User: How does a binder grip a patch where leucines sit among serines, histidines and charges of both signs? The target is a CopC domain-containing protein from Alphaproteobacteria.

Target: MTLVRTFLLSALILFGGVGTAFAHAHLLSSVPADRSVVAASPSELTLTFSEGLEIALSGVTLTTAGKQVLPTGKPQLAKDSDKVMVVPVESPLAAGRYRVEWHALSRDGHSSHGAYAFTVRP

Starting binder: SMEAAMRRTRAKAEAFLERFIKKHRASPKLERALRLILEEWLAMARRSGVTTFEAAEPVFLRLLMGAVEFDRAQ

Modelled complex:
Amino acid sequence: MTLVRTFLLSALILFGGVGTAFAHAHLLSSVPADRSVVAASPSELTLTFSEGLEIALSGVTLTTAGKQVLPTGKPQLAKDSDKVMVVPVESPLAAGRYRVEWHALSRDGHSSHGAYAFTVRP
Amino acid sequence: SMEAAMRRTRAKAEAFLERFIKKHRASPKLERALRLILEEWLAMARRSGVTTFEAAEPVFLRLLMGAVEFDRAQ
Repeated sequence: MTLVRTFLLSALILFGGVGTAFAHAHLLSSVPADRSVVAASPSELTLTFSEGLEIALSGVTLTTAGKQVLPTGKPQLAKDSDKVMVVPVESPLAAGRYRVEWHALSRDGHSSHGAYAFTVRP
Repeated sequence: SMEAAMRRTRAKAEAFLERFIKKHRASPKLERALRLILEEWLAMARRSGVTTFEAAEPVFLRLLMGAVEFDRAQ
């Protein structure tokens, strides 16, 4: 498995104290933030990662509490950073709870995934 | 359809990989690693809505070259 081989190399480097200690992209923060309540529908989702991304193979799935998948725009990197994913929200979100499932491929070739949630206030 | 697009993308990636394996004279061990890279790349392409091989070919090549370079360092 590609991840197993690359992961083992990264683990060895971590124990050796070299600069590949952050090979997997971990979600550091988002806008809207995890578990937050926002007053208005966001026009975009912003996800900040610990590593640079291969944006063509990174992205999100946005779903409602009722498990409906909502369309989003094409994921893009922020102008100033290859660690910041920006995903357009193409239609206003109704009040309710939303789940963001994300997947990321780091520029070092490690894949990762996770999820968070936010609420749009009535 | 997404299924049709993924079938075409797999076919092109497999053809590219076979040429790559031959070009670099990959050992059986390296070849197995390269085939694992193919499967992970396809999975990520699907999750990302990638509908053509060409849209993510530069990433595929970068991953394959990384495996070759790692193998040479052994």

Model: It has to cover greasy side chains while offering partners to the polar groups it takes from water. All structures and outcomes here are computed, not measured.

At the start, binder Met44 lies against target Leu57, His103, Ala104, Leu105 and Ser111. Around it, binder Glu40 and Ser48 make hydrogen bonds, and binder Arg62 pairs with target Glu54. From here on, residues belong to the binder unless marked as the target's.

User: Does Ser48Tyr make the association less stable?

Model: Yes, it is predicted to be far less stable. On helix 2, Ser48 hydrogen-bonds to target His103 and the backbone of target Leu57 and Ser58. Tyrosine probably cannot fit there, though the variant has no reliable placement to confirm this.

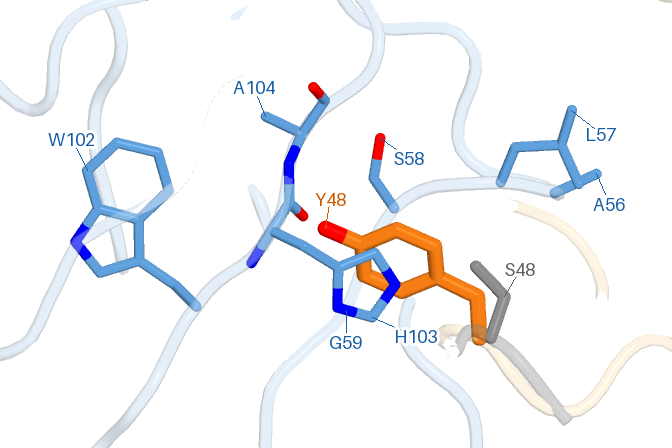
Ser48Tyr overlaid on the earlier pose near target Leu57, Ser58 and His103, with the old side chain gray, the new orange and target residues blue. In every panel, a dashed line is a polar contact in that particular model; the text follows the consensus of the predictions, so the two can differ.

User: Does Arg62His do anything to binding at all?

Model: Yes, it greatly weakens predicted binding. Arg62, on helix 3, forms a salt bridge with target Glu54. The variant's position is uncertain, but histidine, shorter and mostly uncharged, is unlikely to preserve that pairing.

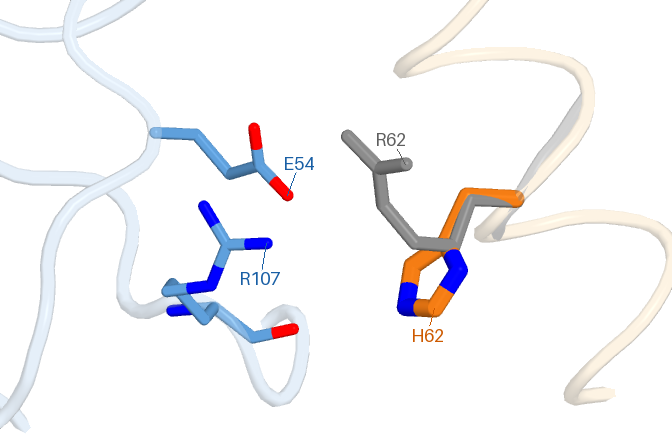
Arg62His overlaid on the earlier pose, with target Glu54 and Arg107.

User: Would Ile37Arg/Leu63Phe be a stronger or a weaker candidate?

Model: Weaker, the predictions suggest. Ile37 on helix 2 has no consistent target contact, and Leu63 on helix 3 only grazes target Gly109. No dependable arrangement emerges for the variant, so the cause stays open.

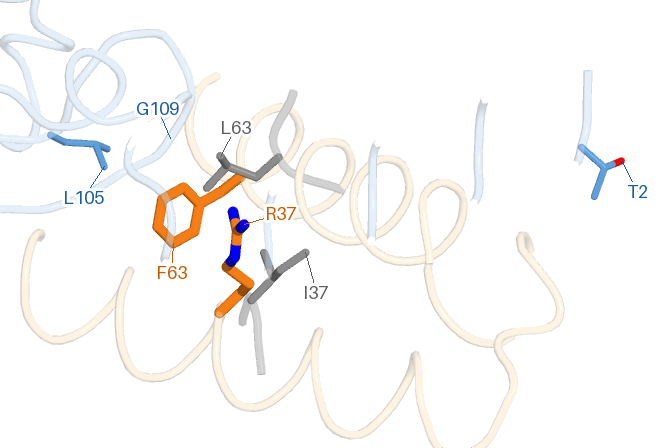
Ile37Arg/Leu63Phe, with target Leu105 and Gly109.

User: Is binding better after Arg62Pro, or not?

Model: No, it is expected to be far worse. The complex cannot be modelled with confidence, but proline has no charge to offer target Glu54 and may also distort helix 3.

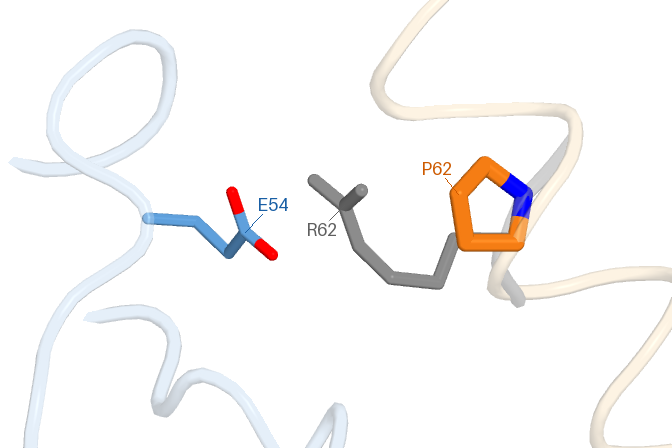
Arg62Pro overlaid on the earlier pose, with target Glu54.

User: Does Leu36Arg/Arg47Ala make the association less stable?

Model: No, the modelled association becomes far more stable. On helix 2, position 36 has no lasting contact before or after, and Ala47 rests on target His103 as Arg47 does. The binder shifts, however, bringing loop residue Val50 against target Leu57. Removing a long side chain may allow closer seating, but neither substitution is tested alone. This becomes the working design, the base and comparison for further substitutions.

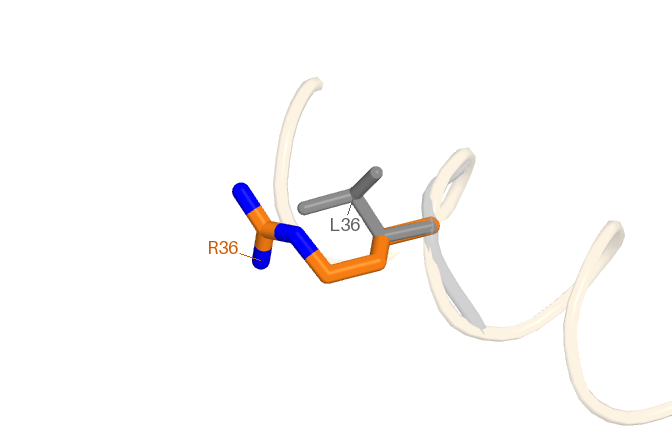
Leu36Arg, with the old binder overlaid on the new pose and no target residue near enough to draw.

User: Does Arg62Lys/Leu63Val affect binding at all?

Model: Yes, it sharply weakens computed binding. Lys62 keeps the salt bridge to target Glu54. Leu63 now touches target Glu54, Arg107 and Gly109, while valine reaches only the glycine. Lost packing or lysine's different geometry could be responsible; keeping the charge is not enough in this pair.

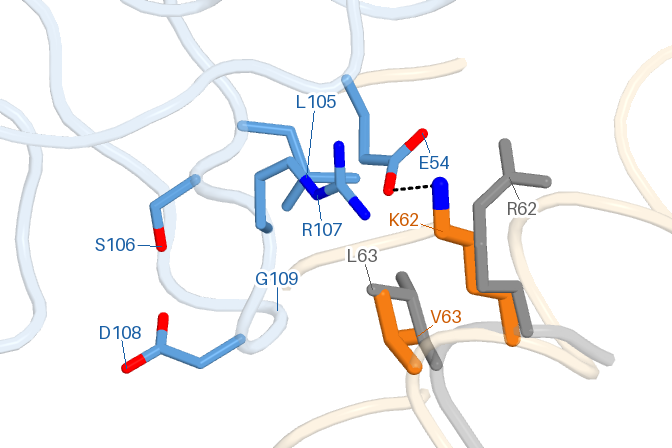
Arg62Lys/Leu63Val, with target Glu54, Arg107 and Gly109.

User: Is Glu40Gln/Val59Ala a stronger or a weaker candidate?

Model: Weaker, by prediction. On helix 2, position 40 trades its hydrogen bond to target Ser111 for one to the backbone of target Gly109. On helix 3, Ala59 keeps valine's contact with target Glu54 but misses target Leu57. Val50 also leaves that leucine, and Met44 leaves target His103. Either substitution could loosen the fit.

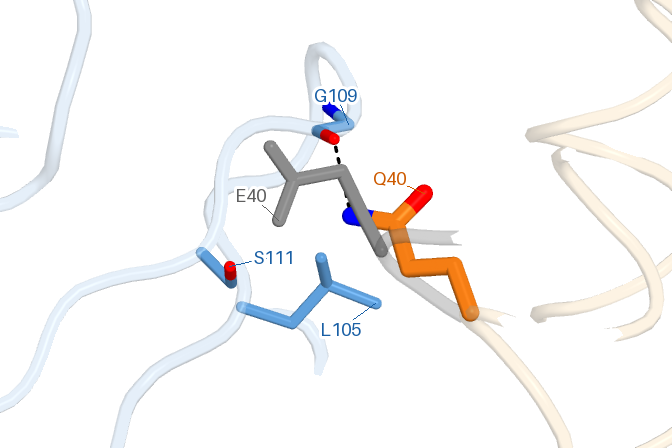
Glu40Gln, with target Gly109 and Ser111.

User: Is binding better after Glu40Ser/Ser48Asn?

Model: Not better; predicted binding is about unchanged. Ser40 gives up target Ser111, bonding to the backbone of target Gly109 and touching target His110. Asn48 keeps the hydrogen bond to target His103 but loses the one to target Leu57's backbone. Leu63 gains target Leu105, while Val50 loses target Leu57. These exchanges may cancel, and the working design stays.

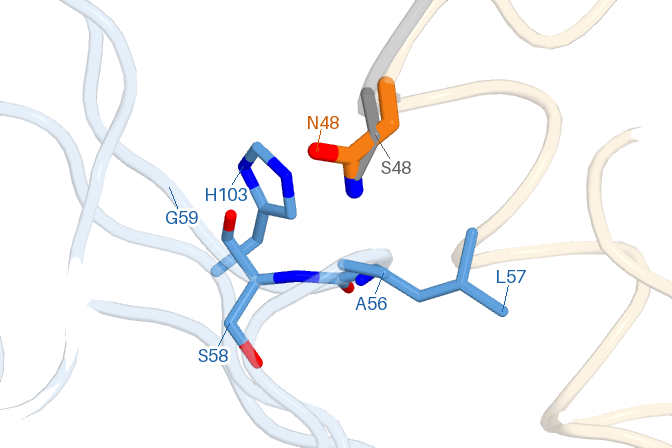
Ser48Asn, with target Leu57 and His103.

User: Does Ser48Leu destabilize the association?

Model: Yes, severely, according to the prediction, which finds no trustworthy pose. Leucine cannot make serine's hydrogen bonds to target His103 and Leu57. Together with tyrosine and asparagine, it suggests that this position suits a compact polar side chain.

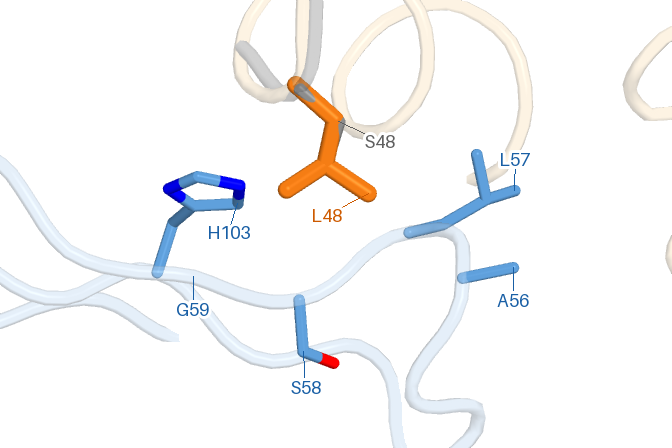
Ser48Leu overlaid on the earlier pose, with target Leu57, Ser58 and His103.

User: Does Glu40Asp do anything to binding?

Model: Yes, it strengthens predicted binding. Asp40 keeps the hydrogen bond to target Ser111, adds one to its backbone, and nestles against target His110 and Ser111. Met44 also gains target Ala104. Being one carbon shorter seems to place the same charge better along this strand. Glu40Asp joins the working design.

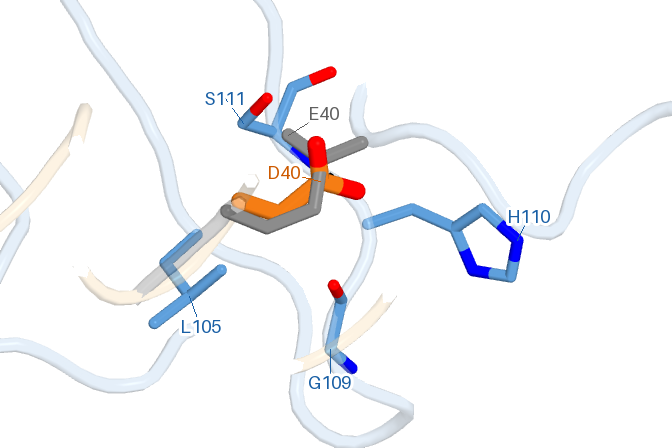
Glu40Asp, with target His110 and Ser111.

User: Would Arg36Pro/Asp40Arg be a stronger or a weaker binder?

Model: Weaker, as modelled. In the working design, Arg36 now bonds to the backbone of target Gly109 and leans on target His110; proline does neither. Arg40 picks up that backbone bond but loses the hydrogen bonds to target Ser111. Val50 and Leu63 also lose contacts. Proline may strain the helix, though the two effects cannot be separated.

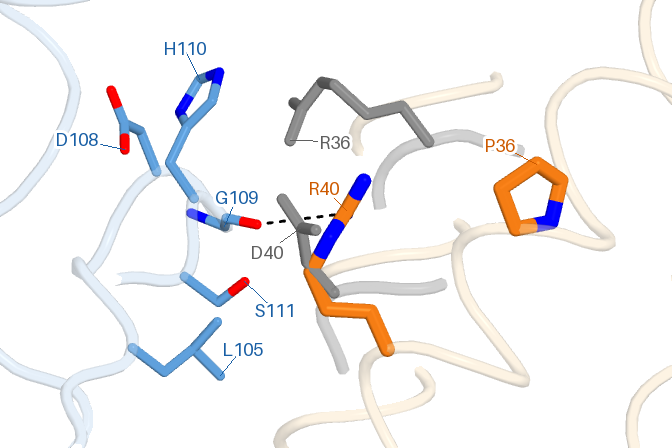
Arg36Pro/Asp40Arg, with target Gly109, His110 and Ser111.

User: Is binding better with Asp40Asn/Ala47Met, or not?

Model: No, it is predicted to be worse. Asn40 still bonds to target Ser111, but its backbone partner becomes target Gly109, and Arg36 loses target Gly109 and His110. Met47 touches target His103 just as alanine does. The neutral amide may upset the polar network, though methionine's bulk could also matter.

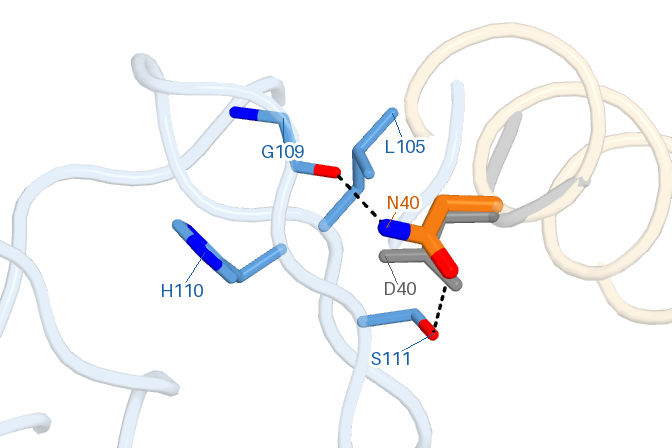
Asp40Asn, with target Gly109, His110 and Ser111.

User: Does Leu63Gln make the complex less stable?

Model: Yes, its computed stability falls. Leucine lies against target Glu54, Asp108 and Gly109. Glutamine touches target Leu105 and Gly109 and bonds to the backbone of target Ser106, while Met44 loses target Ala104. The new bond may not repay the cost of stripping water from an amide.

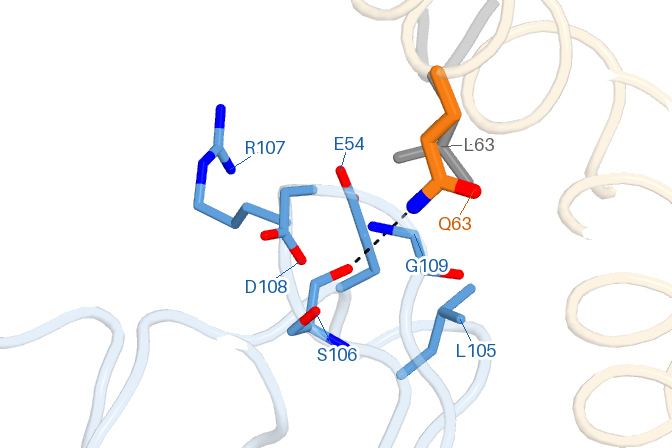
Leu63Gln, with target Leu105, Ser106 and Gly109.

User: Does Phe70Arg change binding at all?

Model: Yes, it is expected to strengthen it. Phe70, on helix 3, has no regular partner on the target, whereas arginine reaches target Asp108. A positive charge beside that acid plausibly helps, although the contact appears as packing rather than a salt bridge. The working design takes on Phe70Arg.

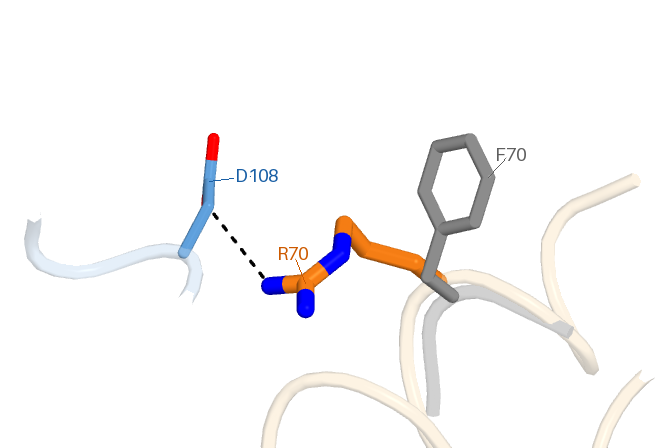
Phe70Arg, with target Asp108.

User: Would Arg62Tyr make a stronger or a weaker candidate?

Model: Much weaker, the prediction indicates. Tyrosine touches target Glu54 and hydrogen-bonds to target Arg107, and Ser48 gains a bond to target Ser58's backbone. These apparently cannot replace the lost salt bridge to target Glu54.

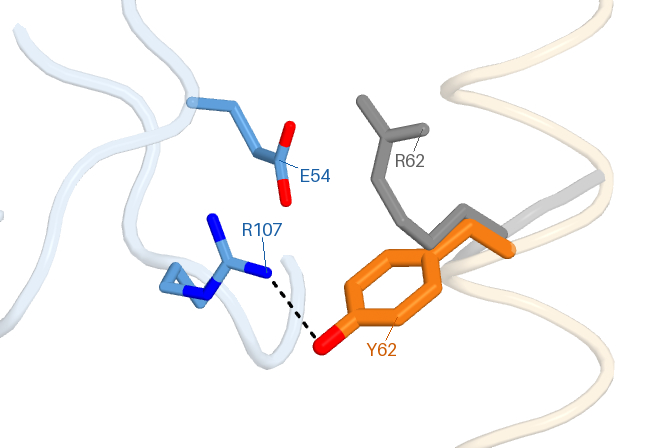
Arg62Tyr, with target Glu54 and Arg107.

User: With Arg70 present, is binding better after Leu63Gln?

Model: No, modelled binding is again worse. Glutamine bonds to target Ser106's backbone but drops leucine's contacts with target Glu54 and Arg107, and Arg70 leaves target Asp108. Although Ser48 gains a bond to target Ser58, the lost packing seems to count for more.

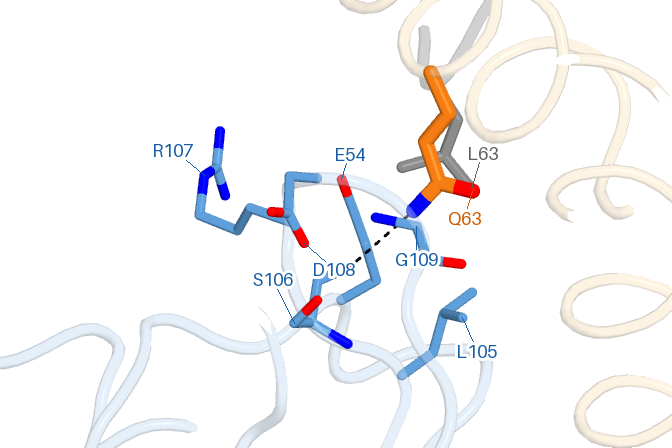
Leu63Gln, with target Glu54, Ser106 and Arg107.

User: Does Val59Trp make the association less stable?

Model: Yes, far less stable in the prediction. Valine fits against target Glu54 and Leu57, where tryptophan's double ring is probably too large. That remains an inference, since the variant finds no convincing position.

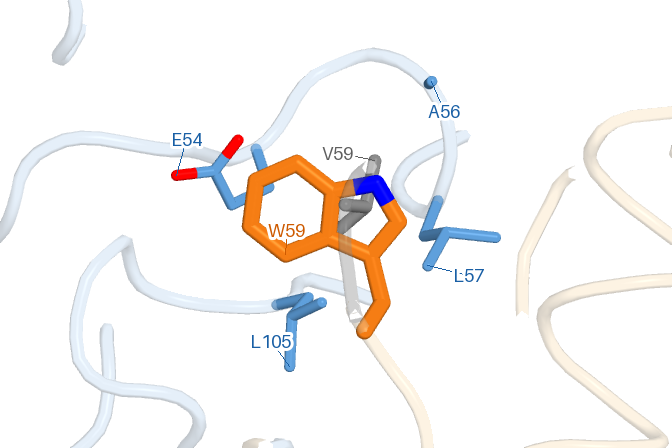
Val59Trp overlaid on the earlier pose, with target Glu54 and Leu57.

User: Does Ile21Met do anything to binding?

Model: Not really, it is predicted to be neutral. Neither side chain engages the target from this spot on helix 1, and the working design keeps isoleucine.

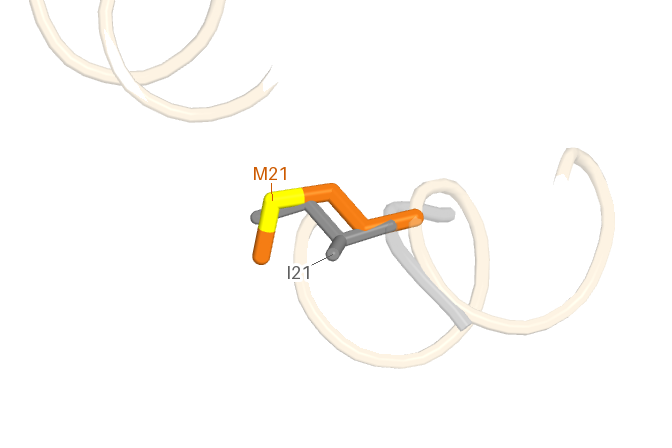
Ile21Met, with no target residue near enough to draw.

User: Is Asp40Gly a stronger or a weaker candidate?

Model: Weaker, as computed. Glycine only brushes target Ser111, losing aspartate's hydrogen bonds, and Arg36 comes away from target Gly109 and His110. This suggests that aspartate both grips the strand and helps position the arginine one helical turn away.

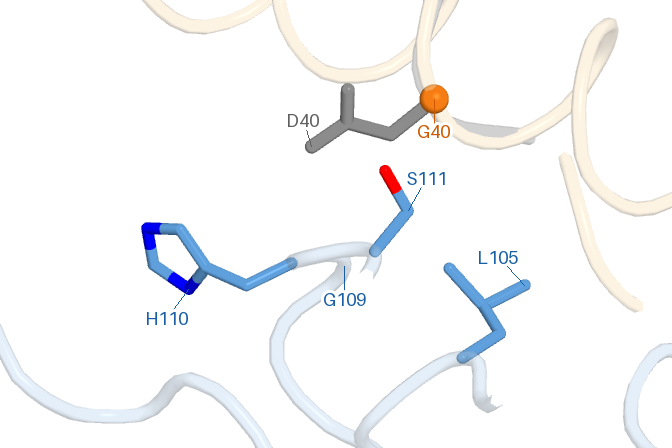
Asp40Gly, with target Gly109, His110 and Ser111.

User: Which design comes out best overall?

Model: The one carrying Leu36Arg/Glu40Asp/Arg47Ala/Phe70Arg. It is predicted to bind far better than the start, with a confidently modelled interface.

Final binder: SMEAAMRRTRAKAEAFLERFIKKHRASPKLERALRRILEDWLAMARASGVTTFEAAEPVFLRLLMGAVERDRAQ

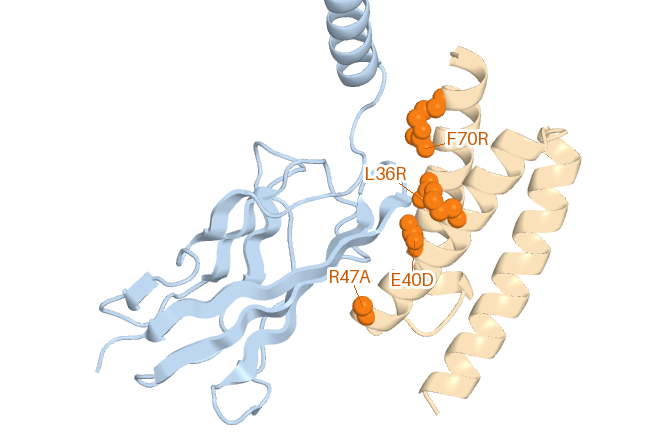
The whole final complex, with the target pale blue, the binder pale orange and side chains that differ from the start as orange spheres.

User: What does this target want from a binder?

Model: The predictions favor a nonpolar centre with closely fitted polar edges. Trp41, Met44, Val50, Ala56 and Val59 surround target Leu57, though only position 59 is varied, and modestly sized valine does best there. Leucine suits position 63, against target Leu105 and the nearby loop.

At the edges, they favor a compact polar residue at 48 for target His103, aspartate at 40 for target Ser111, and arginines at 62 and 70 for target Glu54 and Asp108. Arg36 and the small Ala47 are supported as a pair.

They argue against bulk at 48 or 59, glutamine at 63, glycine at 40 and replacing Arg62. Here an extra hydrogen bond does not appear to make up for lost packing or a lost salt bridge.